# Shaping a minibinder against a C2H2-type domain-containing protein

Target, a C2H2-type domain-containing protein: MLVKEIVPTEQVIDILCDVCGRSTKTNFGTNQYGSLSADFGYGSRHDGERYLVHLCEMCFFGTLATMREMHRGEHMFDDDYEAANPDTFGRDYSNREII

Starting minibinder, 91 residues: GSRYERLLRRFEAEHLGVFEKAYRKLERTGDESVLRKLRSWLLRMGLLQARRRGLDDEDEFRRAFERMFGEFLRSREAYREAYRELKRRFQ

Predicted structure:
């Protein structure tokens, strides 16, 4: 004989951009967003600190552009510098076949 | 305005390492294109920072930027002294 019980649970009903505050919901009711996270442990000055930031598309690609410029600033005056391609920087091509 | 000037002062302090790398390469090579590349990078990064803060008057930003960058470039001696001063202020 199965004994069952109804237990209330938390449900995520929306994801807001942590930068601009706008909803990341699409016209189809799904959320489209990027994220930035960290979980610092032993050996860090931030040991035990966890971070999770959600970004709408506009804020995500704005952040990515800033990261690209930070990369250029770190390396652009090195003799062997090769500029990051803005079309591929930060892209994950896992499982992509080489064309 | 003063918001644009405050932004640019903080931006310069945050990127002191880029100025240092540019200065070292310019002294090592004598290649004046280093100054053009530095200016271009500072402008692009500065515009990204301005837009994030809602400072979206690009013409006002560019005017403030050109005043600031022109002051650093009036002479190589003035540029070197400005760099040393920024280092002292933010240690």
């Amino acid at each position: 004989m199965l004994v069952k019980e109804i237990v209330p649970t938390e449900q995520v009903i929306d994801i807001l951009c942590d930068v601009c505050g706008r909803s990341t919901k699409t016209n189809f009711g799904t959320n489209q967003y990027g994220s930035l996270s960290a979980d610092f442990g032993y050996g860090s000055r931030h040991d035990g600190e966890r971070y999770l930031v959600h970004l709408c598309e506009m804020c995500f690609f704005g952040t990515l552009a800033t990261m690209r410029e930070m990369h250029r600033g770190e390396h652009m005056f090195d003799d062997d510098y090769e500029a990051a391609n803005p079309d591929t920087f930060g892209r994950d091509y896992s499982n992509r076949e080489i064309i | 305005g003063s918001r644009y000037e405050r932004l640019l002062r903080r931006f310069e302090a945050e990127h002191l390492g880029v100025f240092e790398k540019a200065y070292r390469k310019l002294e090592r090579t004598g290649d004046e294109s280093v100054l053009r590349k530095l200016r271009s990078w500072l402008l692009r990064m500065g515009l990204l920072q301005a837009r994030r803060r809602g400072l979206d008057d690009e013409d006002e930003f560019r005017r403030a930027f050109e005043r600031m960058f022109g002051e650093f470039l009036r002479s190589r001696e003035a540029y070197r002294e400005a760099y040393r001063e920024l280092k002292r202020r933010f240690q």

The site spans a target helix and the loop after it. Binder helix 2 lays W41, R44, M45 and L48 along the target helix, around E69. In the loop, target F77 is surrounded by binder K21, A22 and K25 from helix 1, and V34, K37 and L38 from helix 2. Binder K21 and R28 form salt bridges with target E74 and D79, respectively.

Every structure and binding effect here is computed rather than measured. Each round makes substitutions in the current lead, the best binder so far.

## Round 1: K21Y and M45A

What do K21Y in helix 1 and M45A in helix 2 do?

Result: The variant is predicted to bind more weakly, so the starting design stays. Tyrosine cannot reproduce K21's salt bridge to target E74, and alanine lacks M45's reach toward target T66 and E69. Either loss could matter, but the new pose is uncertain.

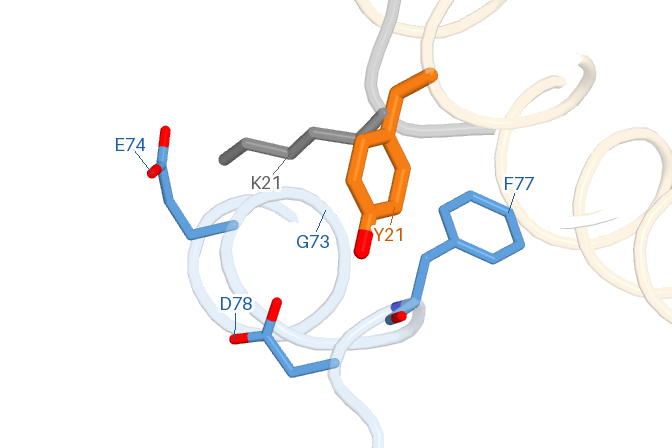
K21Y laid onto the earlier pose, with the old side chain gray, the new one orange, and target G73, E74, F77 and D78 blue. Throughout, dashed lines are the polar contacts of just the one model drawn; the text follows the consensus of the predictions, so the two can differ.

## Round 2: R28N and M45Q

How do two neutral amides, R28N and M45Q, fare?

Result: They are expected to hurt and are dropped. Asparagine removes the charge that pairs with target D79, while glutamine puts a polar group where methionine rests against target T66 and E69. These explanations are inferences, as no reliable pose emerges.

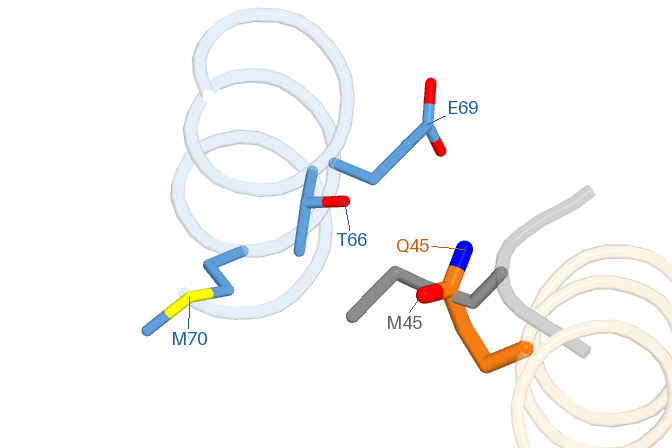
M45Q beside target T66, E69 and M70.

## Round 3: H15Y and R51Y

What follows from H15Y in helix 1 and R51Y in helix 2?

Result: This design is predicted to bind more tightly and becomes the current lead. Neither position touches the target consistently, before or after, so the contacts do not explain the gain.

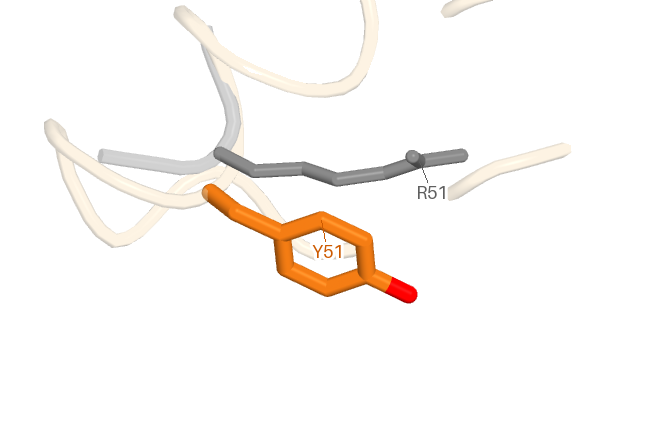
R51Y, with no target residue near enough to draw.

## Round 4: K21H, L48M and R52E

How does the binder respond to K21H, L48M and R52E?

Result: Weaker binding is predicted, and the current lead stands. In it, K21 hydrogen-bonds to the backbone of target E74 and lies against F77. Binder L48 meets target A65 and E69, and binder R52 grazes target T66. Histidine may lack lysine's reach, and glutamate may suit this acidic site poorly, but the variant cannot be placed with confidence.

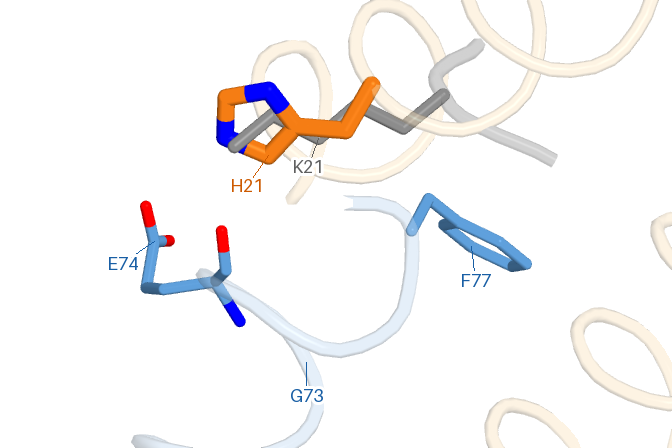
K21H near target G73, E74 and F77.

## Round 5: A22Y and R52N

What happens with A22Y in helix 1 and R52N in helix 2?

Result: The pair is expected to hurt greatly and is discarded. A22 sits against target F77, where a tyrosine ring may not fit. R52 has only a glancing contact with target T66 to lose, though without a dependable pose the cause stays open.

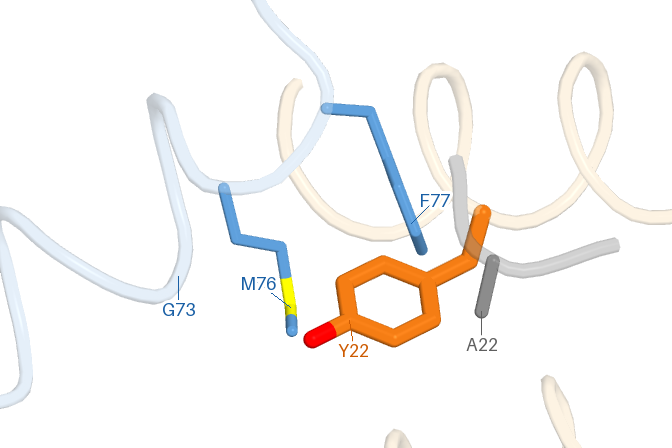
A22Y beside target G73, M76 and F77.

## Round 6: K25Y, K37Y and L48I

What is the effect of combining K25Y, K37Y and L48I?

Result: The variant is predicted to bind far more weakly, leaving the current lead in place. Both lysines flank target F77, and their flexible chains may fit around it better than rigid rings. Isoleucine branches nearer the backbone than leucine, which could disturb packing against target A65 and E69. The new arrangement is unresolved.

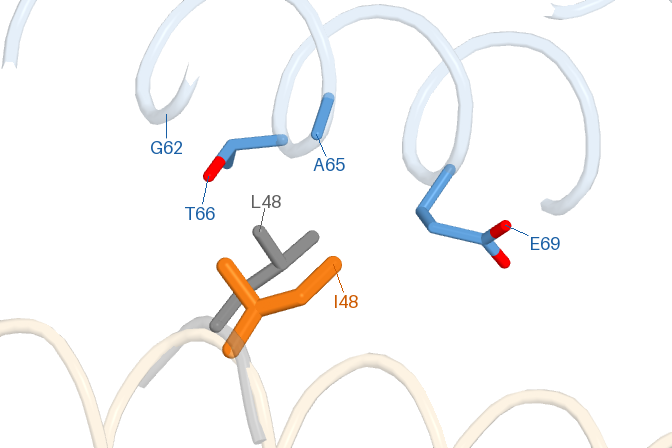
L48I near target G62, A65, T66 and E69.

## Round 7: K21M and K25H

Where do K21M and K25H, one helical turn apart, take the design?

Result: Much weaker binding is predicted, and neither is kept. Both lysines touch target F77, and K21 also hydrogen-bonds to the backbone of target E74, which a methionine side chain cannot do. Losing positive charge near the acidic loop may contribute, although the pose is too doubtful to tell.

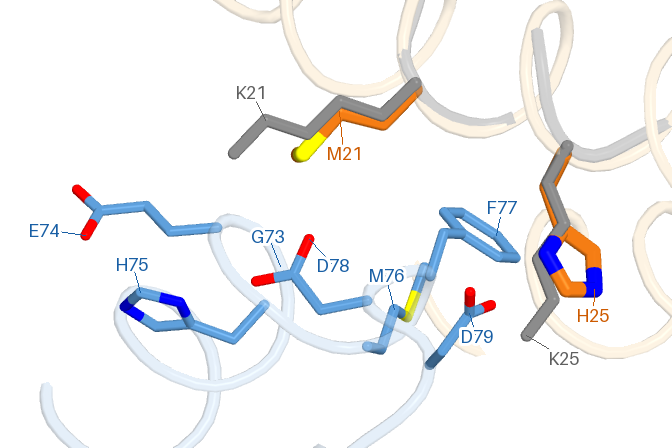
K21M and K25H laid onto the earlier pose, with target residues G73 through D79.

## Round 8: V18I, A22Q and R28T

How does helix 1 take V18I, A22Q and R28T?

Result: Together they are expected to hurt severely and are set aside. Larger side chains could crowd the spots where V18 meets target G73 and A22 meets target F77. Threonine also gives up the salt bridge to target D79. No trustworthy pose distinguishes these possibilities.

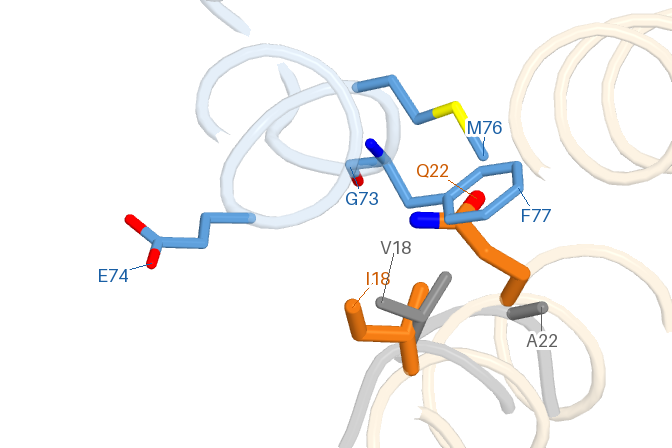
V18I and A22Q laid onto the earlier pose, with target G73, E74, M76 and F77.

## Round 9: K37M and L48K

What comes of K37M and L48K in helix 2?

Result: The design is predicted to bind more weakly and is not adopted. Binder M37 keeps the contact with target F77 and adds M76, but binder K48 only brushes target A65, T66 and E69, where leucine sat against A65 and E69. Elsewhere, binder K21 trades its backbone hydrogen bond with target E74 for packing and a salt bridge. Looser packing at position 48 plausibly outweighs the gains.

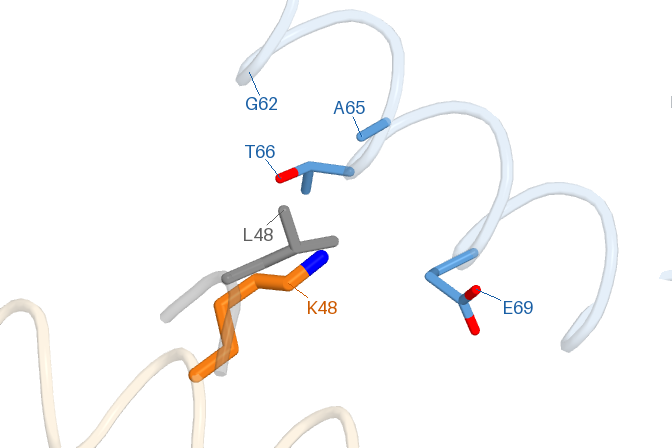
L48K beside target G62, A65, T66 and E69.

## Round 10: K21A and R28K

What do K21A and R28K change in helix 1?

Result: They are expected to hurt, so the current lead holds. Binder A21 still touches target F77 but loses the hydrogen bond to E74. Binder K28 no longer holds target D79, suggesting that arginine's reach and shape matter beyond its charge. New contacts from binder W41 to target E69 and binder R52 to target T63 apparently fail to compensate.

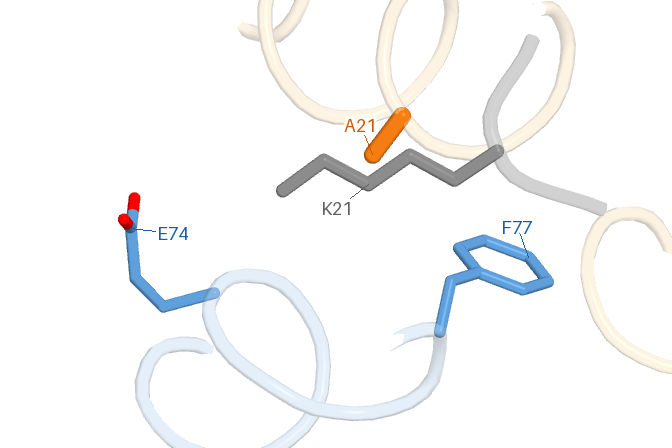
K21A near target E74 and F77.

## Round 11: F11L, R52F and Y79F

How do F11L, R52F and Y79F, in helices 1, 2 and 4, fare?

Result: Tighter binding is predicted, and all three enter the current lead. Where R52 skimmed target T66, F52 settles against target V19 and G62, and binder Y51 now meets target C59. Glycine's lack of a side chain lets a flat ring approach closely, while valine offers a nonpolar partner. This packing may explain the gain, but the substitutions at 11 and 79, which make no lasting target contact, could contribute.

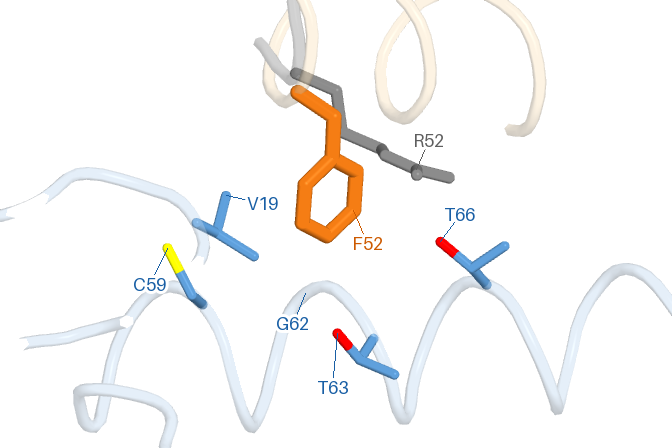
R52F among target V19, C59, G62, T63 and T66.

## Round 12: Y51R, F52R and F90L

What if Y51R and F52R restore the arginines, alongside F90L in helix 4?

Result: This variant is predicted to bind more weakly, so the rings stay. Y51's contacts with target M58 and C59 vanish, as do F52's with target V19 and G62. Binder K37 also leaves target F77. Position 90 has no stable contact either way, so lost aromatic packing is the likeliest cause.

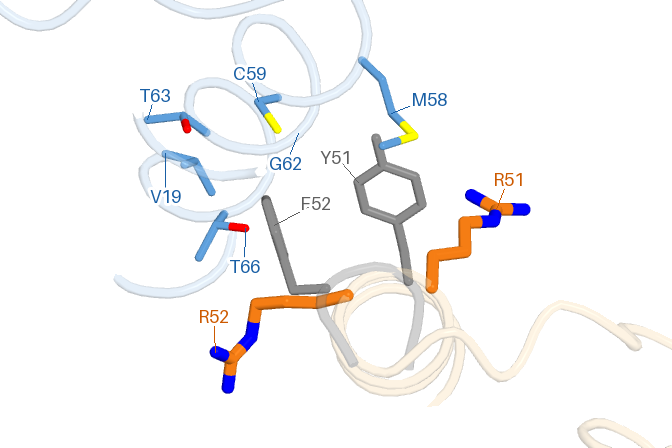
Y51R and F52R with target V19, M58, C59, G62, T63 and T66.

## Round 13: A22W and K25L

What follows from A22W and K25L in helix 1?

Result: They are expected to hurt substantially and are dropped. Both original residues touch target F77, and the new pose is unreliable. Tyrosine, glutamine and tryptophan at position 22 all accompany large predicted losses, suggesting little spare room, though none is tested alone.

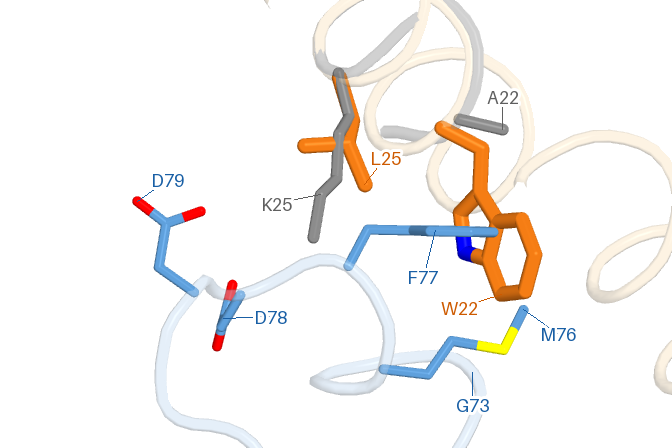
A22W and K25L laid onto the earlier pose, with target G73, M76, F77, D78 and D79.

## Round 14: E12M and R53N

What happens with E12M in helix 1 and R53N in helix 2?

Result: The pair is expected to help and joins the current lead. Both remove a charge, but neither position engages the target steadily before or after, leaving the benefit unexplained.

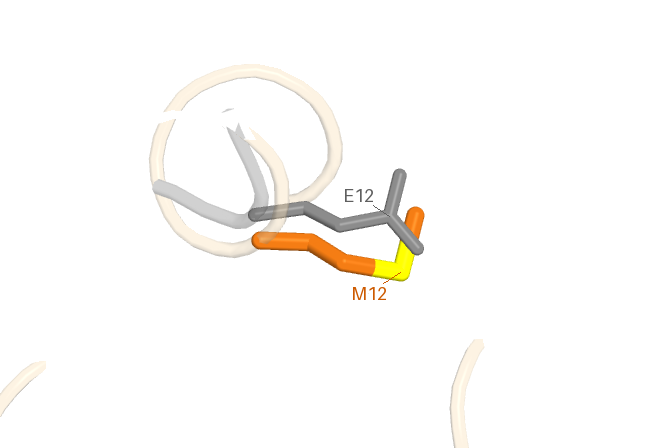
E12M, with no target residue close enough to show.

## Round 15: F72P and E85R

How does the binder take F72P in helix 3 and E85R in helix 4?

Result: It is predicted to bind more weakly, and neither is retained. These positions make no persistent target contact, yet binder K25 loses a hydrogen bond to the backbone of target F77, and binder W41 loses its packing against target E69. Proline disrupts helices, so a distortion may spread to the interface.

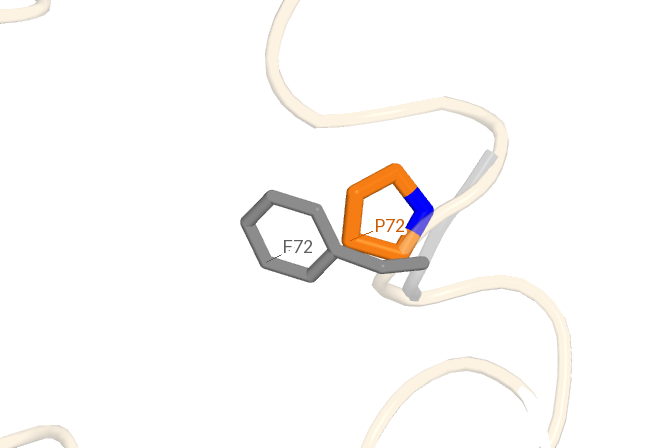
F72P, with the old binder laid onto the new pose and no target residue close enough to draw.

## Round 16: S40R and F90L

What do S40R in helix 2 and F90L in helix 4 do?

Result: Predicted binding is about the same, and the current lead stays. Neither position has a sustained target contact in either form, which fits the neutral outcome.

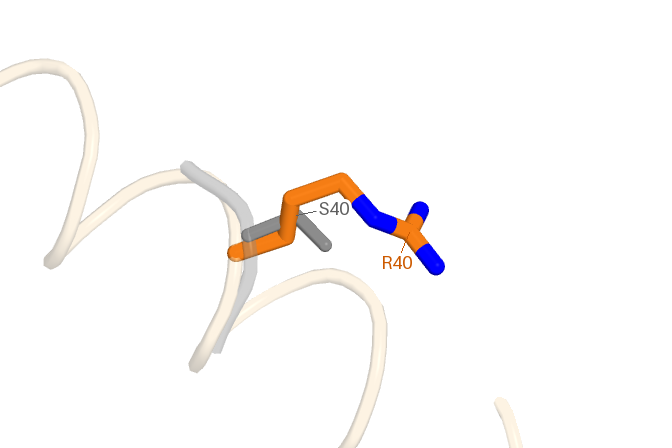
S40R, with no target residue near enough to show.

## The final design

The overall best comes from round 14 and carries F11L, E12M, H15Y, R51Y, R52F, R53N and Y79F. It is predicted to bind far more tightly than the start, with a confidently modelled interface.

Final sequence: GSRYERLLRRLMAEYLGVFEKAYRKLERTGDESVLRKLRSWLLRMGLLQAYFNGLDDEDEFRRAFERMFGEFLRSREAFREAYRELKRRFQ

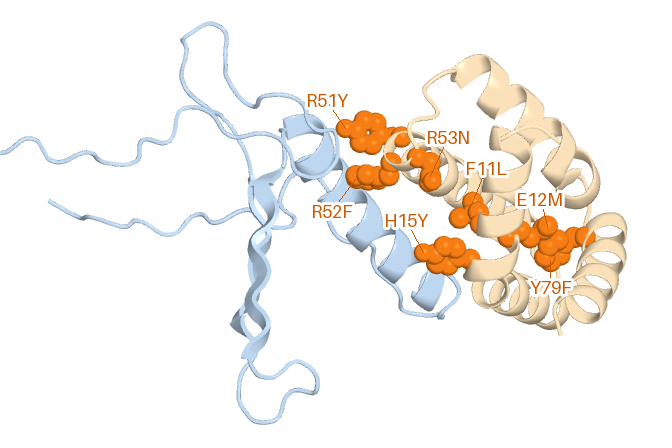
The final complex, with the target pale blue, the binder pale orange, and side chains that differ from the start as orange spheres.

## What this target wants

At the target loop, the predictions favor surrounding F77 with a small A22, a nonpolar V34 and flexible K25 and K37 from the binder. They also favor long, positive side chains: K21 for target E74 and R28 for target D79.

Along the target helix, the favored design keeps V18 against target G73, W41, R44 and M45 around target E69, and a nonpolar L48 against target G62, A65 and T66. Binder V34, W41 and R44 are never varied, so their roles rest on modelled contacts alone. Aromatic rings at binder positions 51 and 52 extend the interface onto target V19, M58, C59 and G62.

Although substitutions are only tested in groups, the predictions argue against bulk at binder position 22, replacing the basic residues facing the loop, charges at 48, 51 or 52, and proline in helix 3.